Student: The target is an SRPBCC domain-containing protein from Bacteroidota.

Target sequence: MMNEPLVLEQAFNTSIEHVWSAITSFNEMKEWYFPMLESFEPVLGFETKFKVENKGIEYLHVWKVDEVVPLKKISYEWKFGGYPGNSLLSFELYAQNSKTLLILMHSNLESFRGDIYHDLSKENFRLGWQQIIGKNLVNYLEEKYKD

Starting binder: EVYGMARYLVRKKGVSRRNRRALRRIIARYERAEAAGASDAEMREILVAMHRAVIPTLIDRGQTLSEIRAEVARAQ

Predicted complex (target, then binder):
């Protein structure tokens, strides 16, 4: 559906506090998320910019924190300098028995005109999130908090 | 796609009374907004809210998003 948000879920065998720290701590985010991240604070209105290269094309990521509810939800606007569109990414955490469930929602991805700029398509974002959240974050938390 | 999932789940066992009520409310909100010709931006907000209403029902039922998507597809 072109108008529906991209939604991804991932369970982690660790506490909400551990997952929250991983998705809001600048130093942790550099380990699993984006090593080229230049700054981040989980504070309403905080802006950060960083460049990510893909196949010789440099994409200037521009994030602006939109909402922070400690241990529960963080969202930020996500756009690319020099490209059309703006999107909204959110992470929400739920306790699920002895696990933590993370729900990722990334809305308004159609605004990036993936029909013109193929690297910015919703499908590419889905594949990227599956790797970043479903593998990289999982591995990071498992290594950091292994028993 | 989330609308079809919500319509399916609102009638299923294993959904708490509170979460079923939340599904009914967001379904009604979606239907009213669509009939009124709501903007794309408003419809997007409603779809996000609908996803948020669906998640607790999946937790109630012990299901993942992948599992419920498959279940709904089989029922069509």
């Amino acid at each position: 559906m072109m108008n529906e948000p991209l939604v991804l879920e991932q369970a982690f065998n660790t506490s909400i506090e551990h997952v929250w720290s991983a998705i809001t701590s600048f130093n942790e985010m550099k380990e699993w998320y984006f090593p080229m991240l230049e700054s981040f604070e989980p504070v309403l209105g905080f802006e950060t910019k960083f460049k990510v290269e893909n196949k010789g094309i440099e994409y200037l990521h521009v994030w602006k924190v939109d909402e922070v509810v400690p241990l529960k939800k963080i969202s930020y606007e996500w756009k690319f300098g020099g490209y059309p569109g703006n999107s909204l990414l959110s992470f929400e955490l739920y306790a699920q028995n002895s696990k933590t469930l993370l729900i990722l929602m990334h809305s308004n991805l159609e605004s990036f005109r993936g029909d013109i700029y193929h690297d910015l398509s919703k499908e590419n974002f889905r594949l990227g999130w599956q790797q970043i959240i479903g593998k990289n974050l999982v591995n990071y938390l498992e290594e950091k908090y292994k028993d | 796609e989330v609308y079809g999932m919500a319509r399916y789940l609102v009638r299923k066992k294993g959904v708490s009374r509170r979460n079923r009520r939340a599904l009914r409310r967001i379904i009604a909100r979606y239907e009213r907004a669509e009939a009124a010709g709501a903007s794309d931006a408003e419809m997007r907000e409603i779809l996000v809210a609908m996803h948020r209403a669906v998640i607790p029902t999946l937790i109630d039922r012990g299901q993942t998003l992948s599992e419920i998507r498959a279940e709904v597809a089989r029922a069509q």

Tutor: All the structures and binding changes we discuss are computed predictions, not measurements.

Student: The first trial is H51Y, in the binder's helix 3. H51 hydrogen-bonds to the target's E4 and rests against P5, V7 and M105. Is the predicted effect on affinity positive, negative or null?

Tutor: Positive, and large, so this becomes the current lead. Y51 has the same partners, hydrogen bond included, so the contacts alone don't explain the gain. Perhaps the larger ring covers this nonpolar patch more fully.

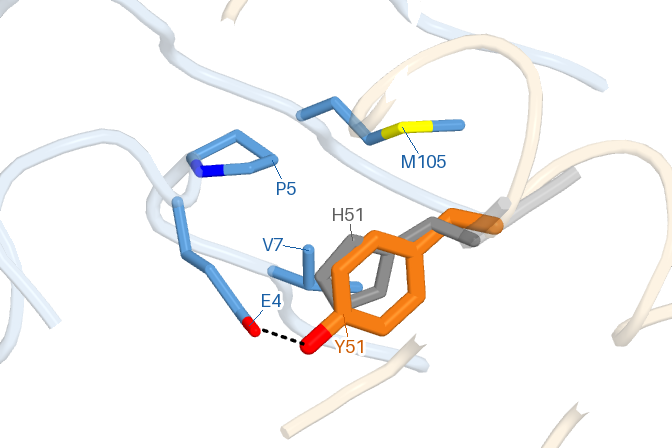
H51Y beside target E4, P5, V7 and M105, with the old side chain gray, the new one orange and the target's residues blue. Here and below, any dashes link polar atoms that lie close in one sampled model; the text counts only contacts that most of the models share.

Student: Y51Q replaces that tyrosine, which touches target E4, P5, V7 and M105. Should we expect this variant to bind worse than the current lead?

Tutor: Yes, far worse, so Y51 stays. The model cannot place this binder reliably, which leaves its contacts unknown. Glutamine can hydrogen-bond, but presumably cannot replace a broad aromatic face.

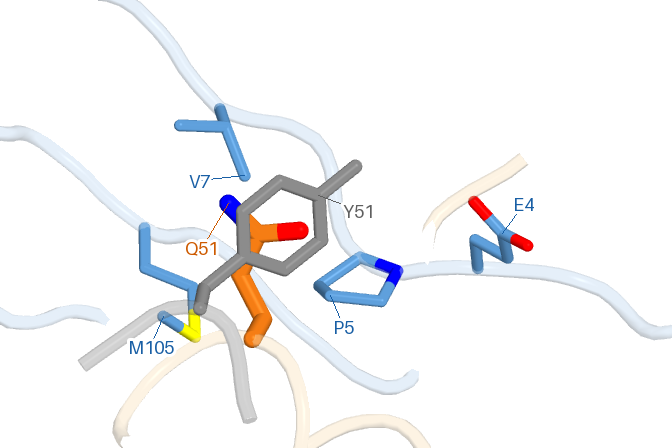
Y51Q with target E4, P5, V7 and M105.

Student: The binder's V48, also in helix 3, touches target P5. Would predicted binding be better or worse after V48N?

Tutor: Worse, so valine stays. N48 still touches P5, reaches the target's M105 and hydrogen-bonds to its S107. Burying an amide means stripping away its water, and the new bond probably doesn't repay that cost.

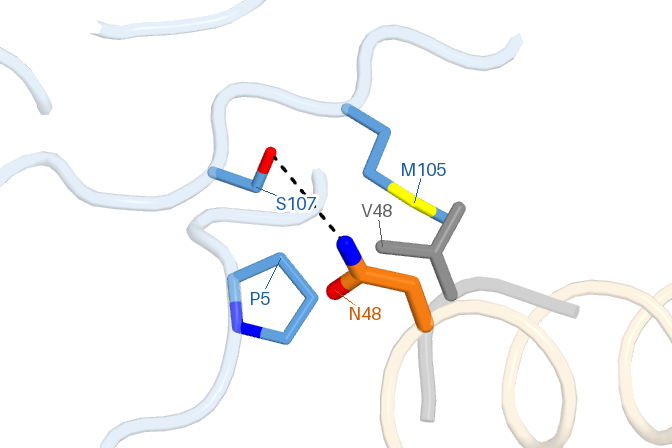
V48N with target P5, M105 and S107.

Student: Further along helix 3, I55 lies against Y94 and I103 on the target's strands. Is the computed effect of I55T on affinity positive, negative or null?

Tutor: Strongly negative, and the swap is dropped. T55 keeps Y94 but loses I103. Threonine is smaller and more polar, so it likely leaves this hydrophobic surface poorly covered.

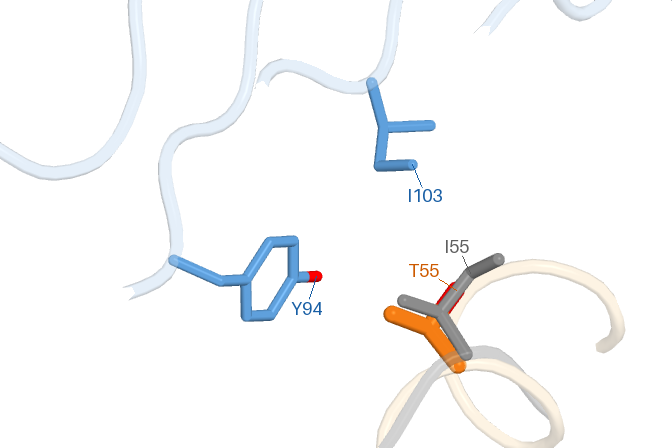
I55T with target Y94 and I103.

Student: In the binder's helix 4, L65 touches target E9 and shares a backbone hydrogen bond with it. Is L65H predicted to bind worse than the current lead?

Tutor: Yes, much worse, so leucine remains. H65 keeps both interactions and adds target V7, so no lost contact accounts for this. A polar ring may simply suit the site less well than leucine does.

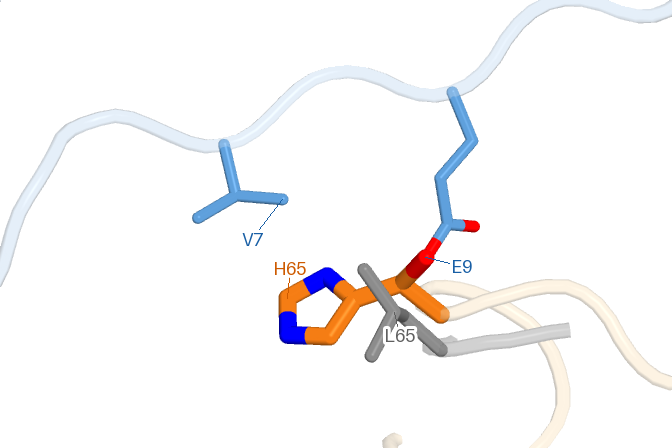
L65H with target V7 and E9.

Student: Back at binder I55, which touches target Y94 and I103, would you expect better or worse binding after I55F?

Tutor: Neither, it should be similar, and the lead keeps I55. F55 holds on to I103 and trades Y94 for the target's V7. Taken with threonine's result, this suggests that nonpolar bulk reaching I103 matters more than the exact shape.

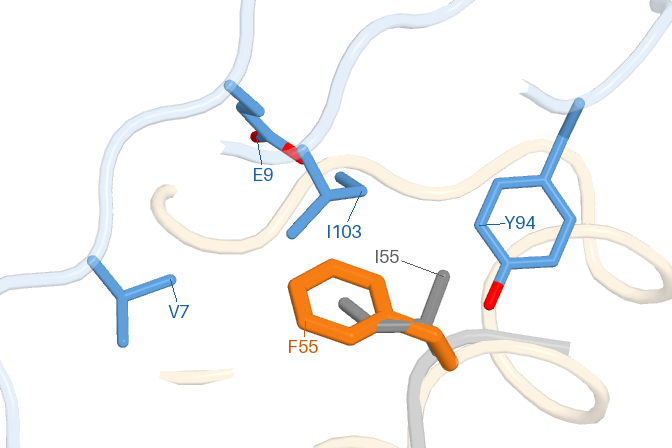
I55F with target V7, E9, Y94 and I103.

Student: A28, in the binder's helix 2, makes no lasting contact with the target. Is A28R positive, negative or null for modelled affinity?

Tutor: Essentially null, and it isn't carried forward. R28 finds no steady partner either, probably because the position lies away from the interface.

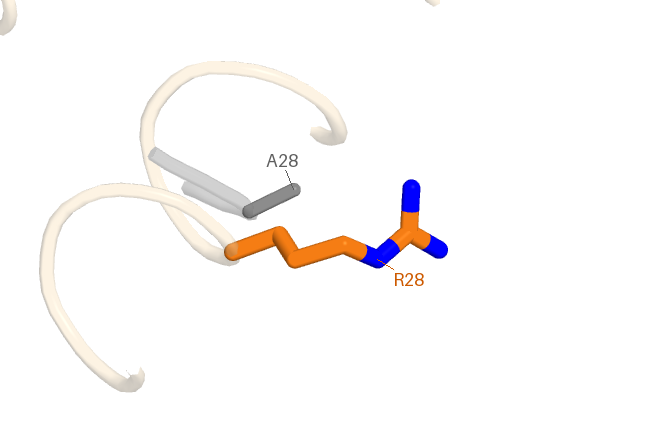
A28R, with no target residue near enough to be drawn.

Student: L65Y replaces the binder leucine that sits against target E9 and bonds to it through the backbone. Should we expect weaker binding than the current lead's?

Tutor: Yes, weaker, so L65 stays. Y65 preserves those interactions and adds the target's V7 and I103, which leaves the loss unexplained. Both rings do worse than leucine here, hinting that a branched aliphatic shape fits more comfortably.

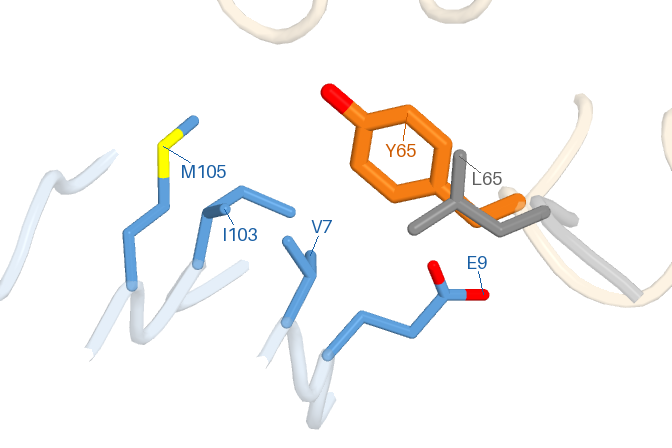
L65Y with target V7, E9, I103 and M105.

Student: The binder's I59, in helix 3, meets target Y94 and L101. Is binding predicted to be better or worse after I59L?

Tutor: Neither, it comes out about the same, and I59 is retained. L59 touches Y94 but no longer L101. The two side chains match in size and are similarly nonpolar, so covering Y94 may be enough.

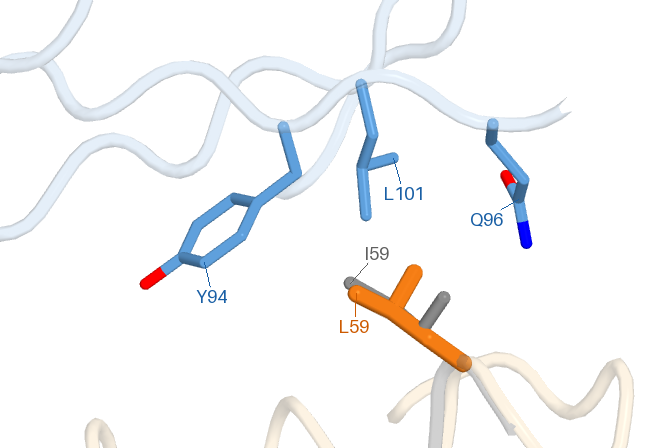
I59L with target Y94, Q96 and L101.

Student: E1, in the binder's opening loop, has a backbone hydrogen bond with target E4. Is the expected effect of E1D on affinity positive, negative or null?

Tutor: Null, or nearly so, and the lead is unchanged. D1 loses that bond and sits near E4, negative charge beside negative charge. That sounds unfavorable, but a chain end may be mobile and wet enough for it to matter little.

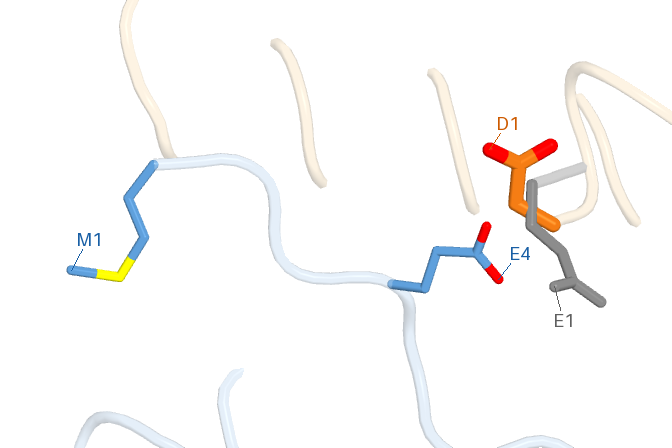
E1D with target M1 and E4.

Student: In helix 3, the binder's L47 leans on target E4. Does the model have L47V binding worse than the current lead?

Tutor: Yes, worse, so the swap is set aside. V47 touches the target's M2, E4 and P5, and binder V48 gains target M105, so the contacts offer no clear cause. Valine is shorter and less suited to helices than leucine, and either property could contribute.

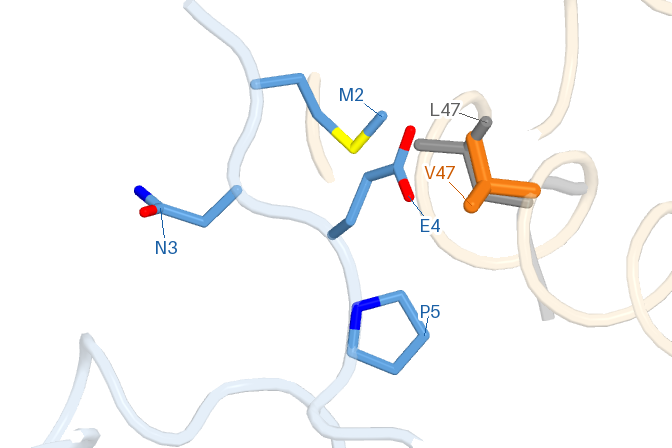
L47V with target M2, N3, E4 and P5.

Student: Binder Y51 hydrogen-bonds to target E4 and covers P5, V7 and M105. Would computed binding be better or worse after Y51M?

Tutor: Far worse, and tyrosine stays. M51 still reaches V7 and M105, but both P5 and the bond to E4 are gone. Hydrophobicity alone seems insufficient at a site that can use a flat ring with a polar tip.

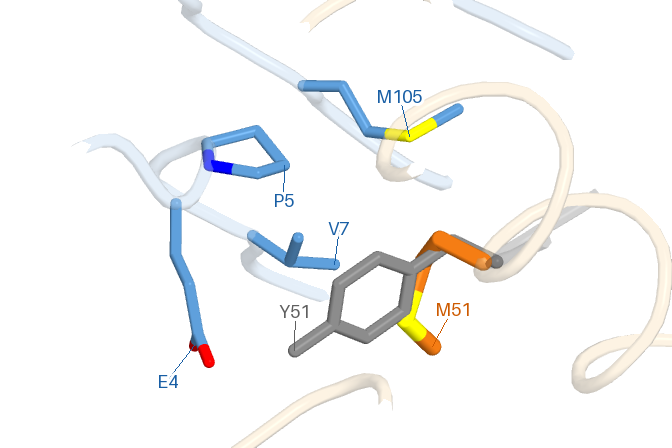
Y51M with target E4, P5, V7 and M105.

Student: L47F returns to the binder leucine that touches target E4. Is its predicted effect on affinity positive, negative or null?

Tutor: Positive, so the current lead now carries both H51Y and L47F. F47 lies against N3 and E4 in the target's N-terminal loop. Target N3 also gains contact with the binder's D40 and R44, including a hydrogen bond to D40. The broad ring may settle this loop where neighboring binder residues can engage it.

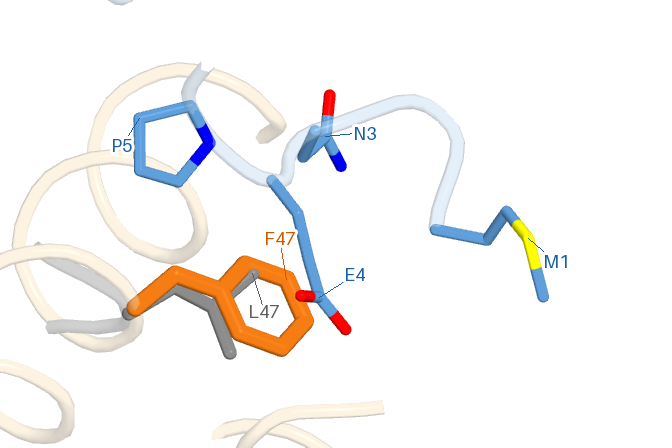
L47F with target M1, N3, E4 and P5.

Student: Y51A puts alanine in place of the binder tyrosine that meets target E4, P5, V7 and M105. Is it expected to bind worse than this new lead?

Tutor: Yes, by a wide margin, so Y51 is kept. A51 touches only M105. Binder F47 picks up target P5, and binder R69 hydrogen-bonds to the backbone of target V7, but these apparently cannot make up for the missing ring and hydroxyl.

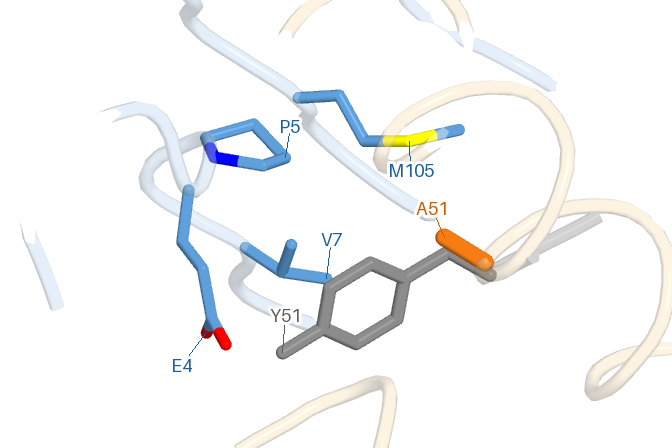
Y51A with target E4, P5, V7 and M105.

Student: The binder's R44, in helix 3, touches the target's loop residues N3 and N108 and hydrogen-bonds to N108. Would modelled binding be better or worse after R44K?

Tutor: Worse, so arginine stays. K44 keeps the N108 interactions and forms a salt bridge with target E110, but it loses N3, as does binder D40. Positive charge alone seems not to suffice, and arginine's longer, broader side chain may help hold N3.

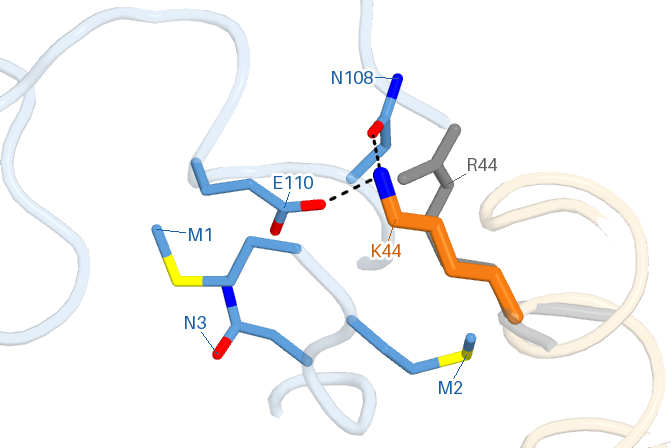
R44K with target M1, M2, N3, N108 and E110.

Student: R44G changes the same arginine, which spans target N3 and N108. Is the computed effect on affinity positive, negative or null?

Tutor: Negative, and the lead stands. G44 only grazes N3 and loses N108, while binder R52 sits less snugly against target E92. Losing the link between the two loops is a likely cause, and glycine may also loosen the helix.

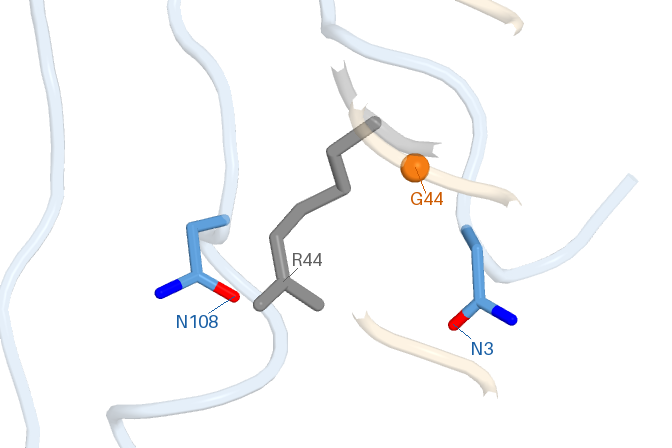
R44G with target N3 and N108.

Student: Binder F47 rests against target N3 and E4. Should we expect F47Q to bind worse than the current lead?

Tutor: Yes, far worse, so F47 remains. Q47 keeps E4 but loses N3. Binder E1 gains contact with target E4, and binder R44 forms a salt bridge with target E110, without rescuing the design. Although this loop is polar, it seems to prefer a large nonpolar surface to lie on.

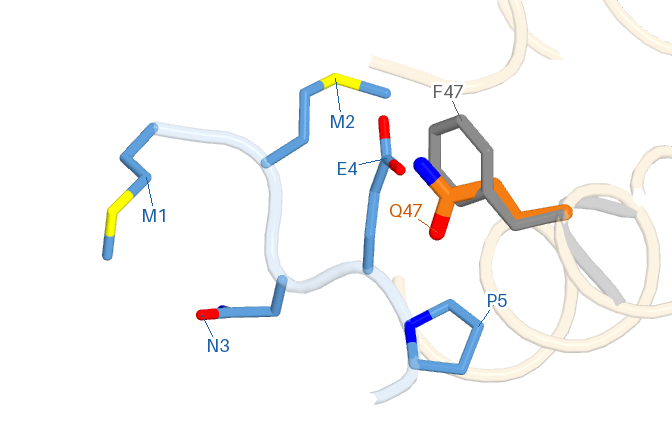
F47Q with target M1, M2, N3, E4 and P5.

Student: E1D comes up again, now on the lead with F47, where binder E1 still has its backbone hydrogen bond with target E4. Is predicted binding better or worse?

Tutor: Neither, it should be similar, so E1 stays. D1 again lacks the bond and sits near the like-charged E4, and binder D40 loses its hold on target N3. This suggests that neither hydrogen bond is decisive.

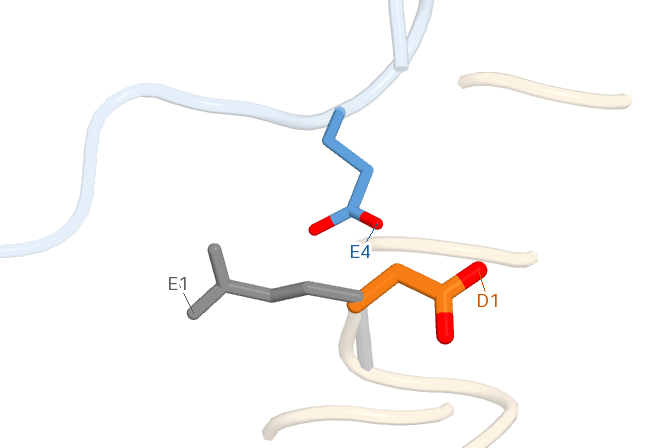
E1D with target E4.

Student: Which design comes out best overall?

Tutor: The one carrying H51Y and L47F. It has a confidently modelled interface and is predicted to bind far better than the starting binder.

Its sequence is: EVYGMARYLVRKKGVSRRNRRALRRIIARYERAEAAGASDAEMREIFVAMYRAVIPTLIDRGQTLSEIRAEVARAQ

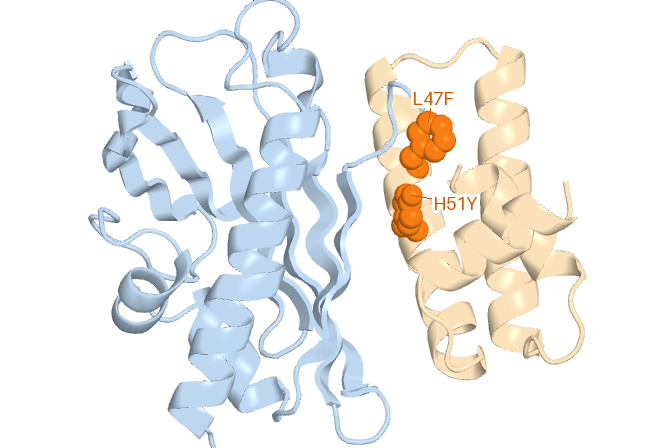
The whole final complex, with the target pale blue, the binder pale orange and the side chains changed by H51Y and L47F as orange spheres.

Student: So what does this target want from a binder?

Tutor: The predictions favor an interface carried mainly by the binder's helix 3, lying across the target's strands and N-terminal loop. At binder position 51 they favor tyrosine, which covers target P5, V7 and M105 while bonding to E4. Histidine, glutamine, methionine and alanine all fall far short. At 47 they favor phenylalanine against target N3 and E4, and at 44 arginine, reaching both N3 and N108.

Around these, the predictions prefer nonpolar binder side chains: valine at 48, isoleucine or phenylalanine at 55 to reach target I103, isoleucine or leucine at 59 against target Y94, and leucine at 65 in helix 4. The swaps tried at binder positions 1 and 28 make little difference.

They disfavor polar replacements at 47, 48 and 55, smaller side chains at 44, 47 and 51, and histidine or tyrosine at 65. Several variants gain a contact, hydrogen bond or salt bridge and are still predicted to bind worse, so the predictions favor side chains whose size, shape and polarity suit the site over those that merely add partners.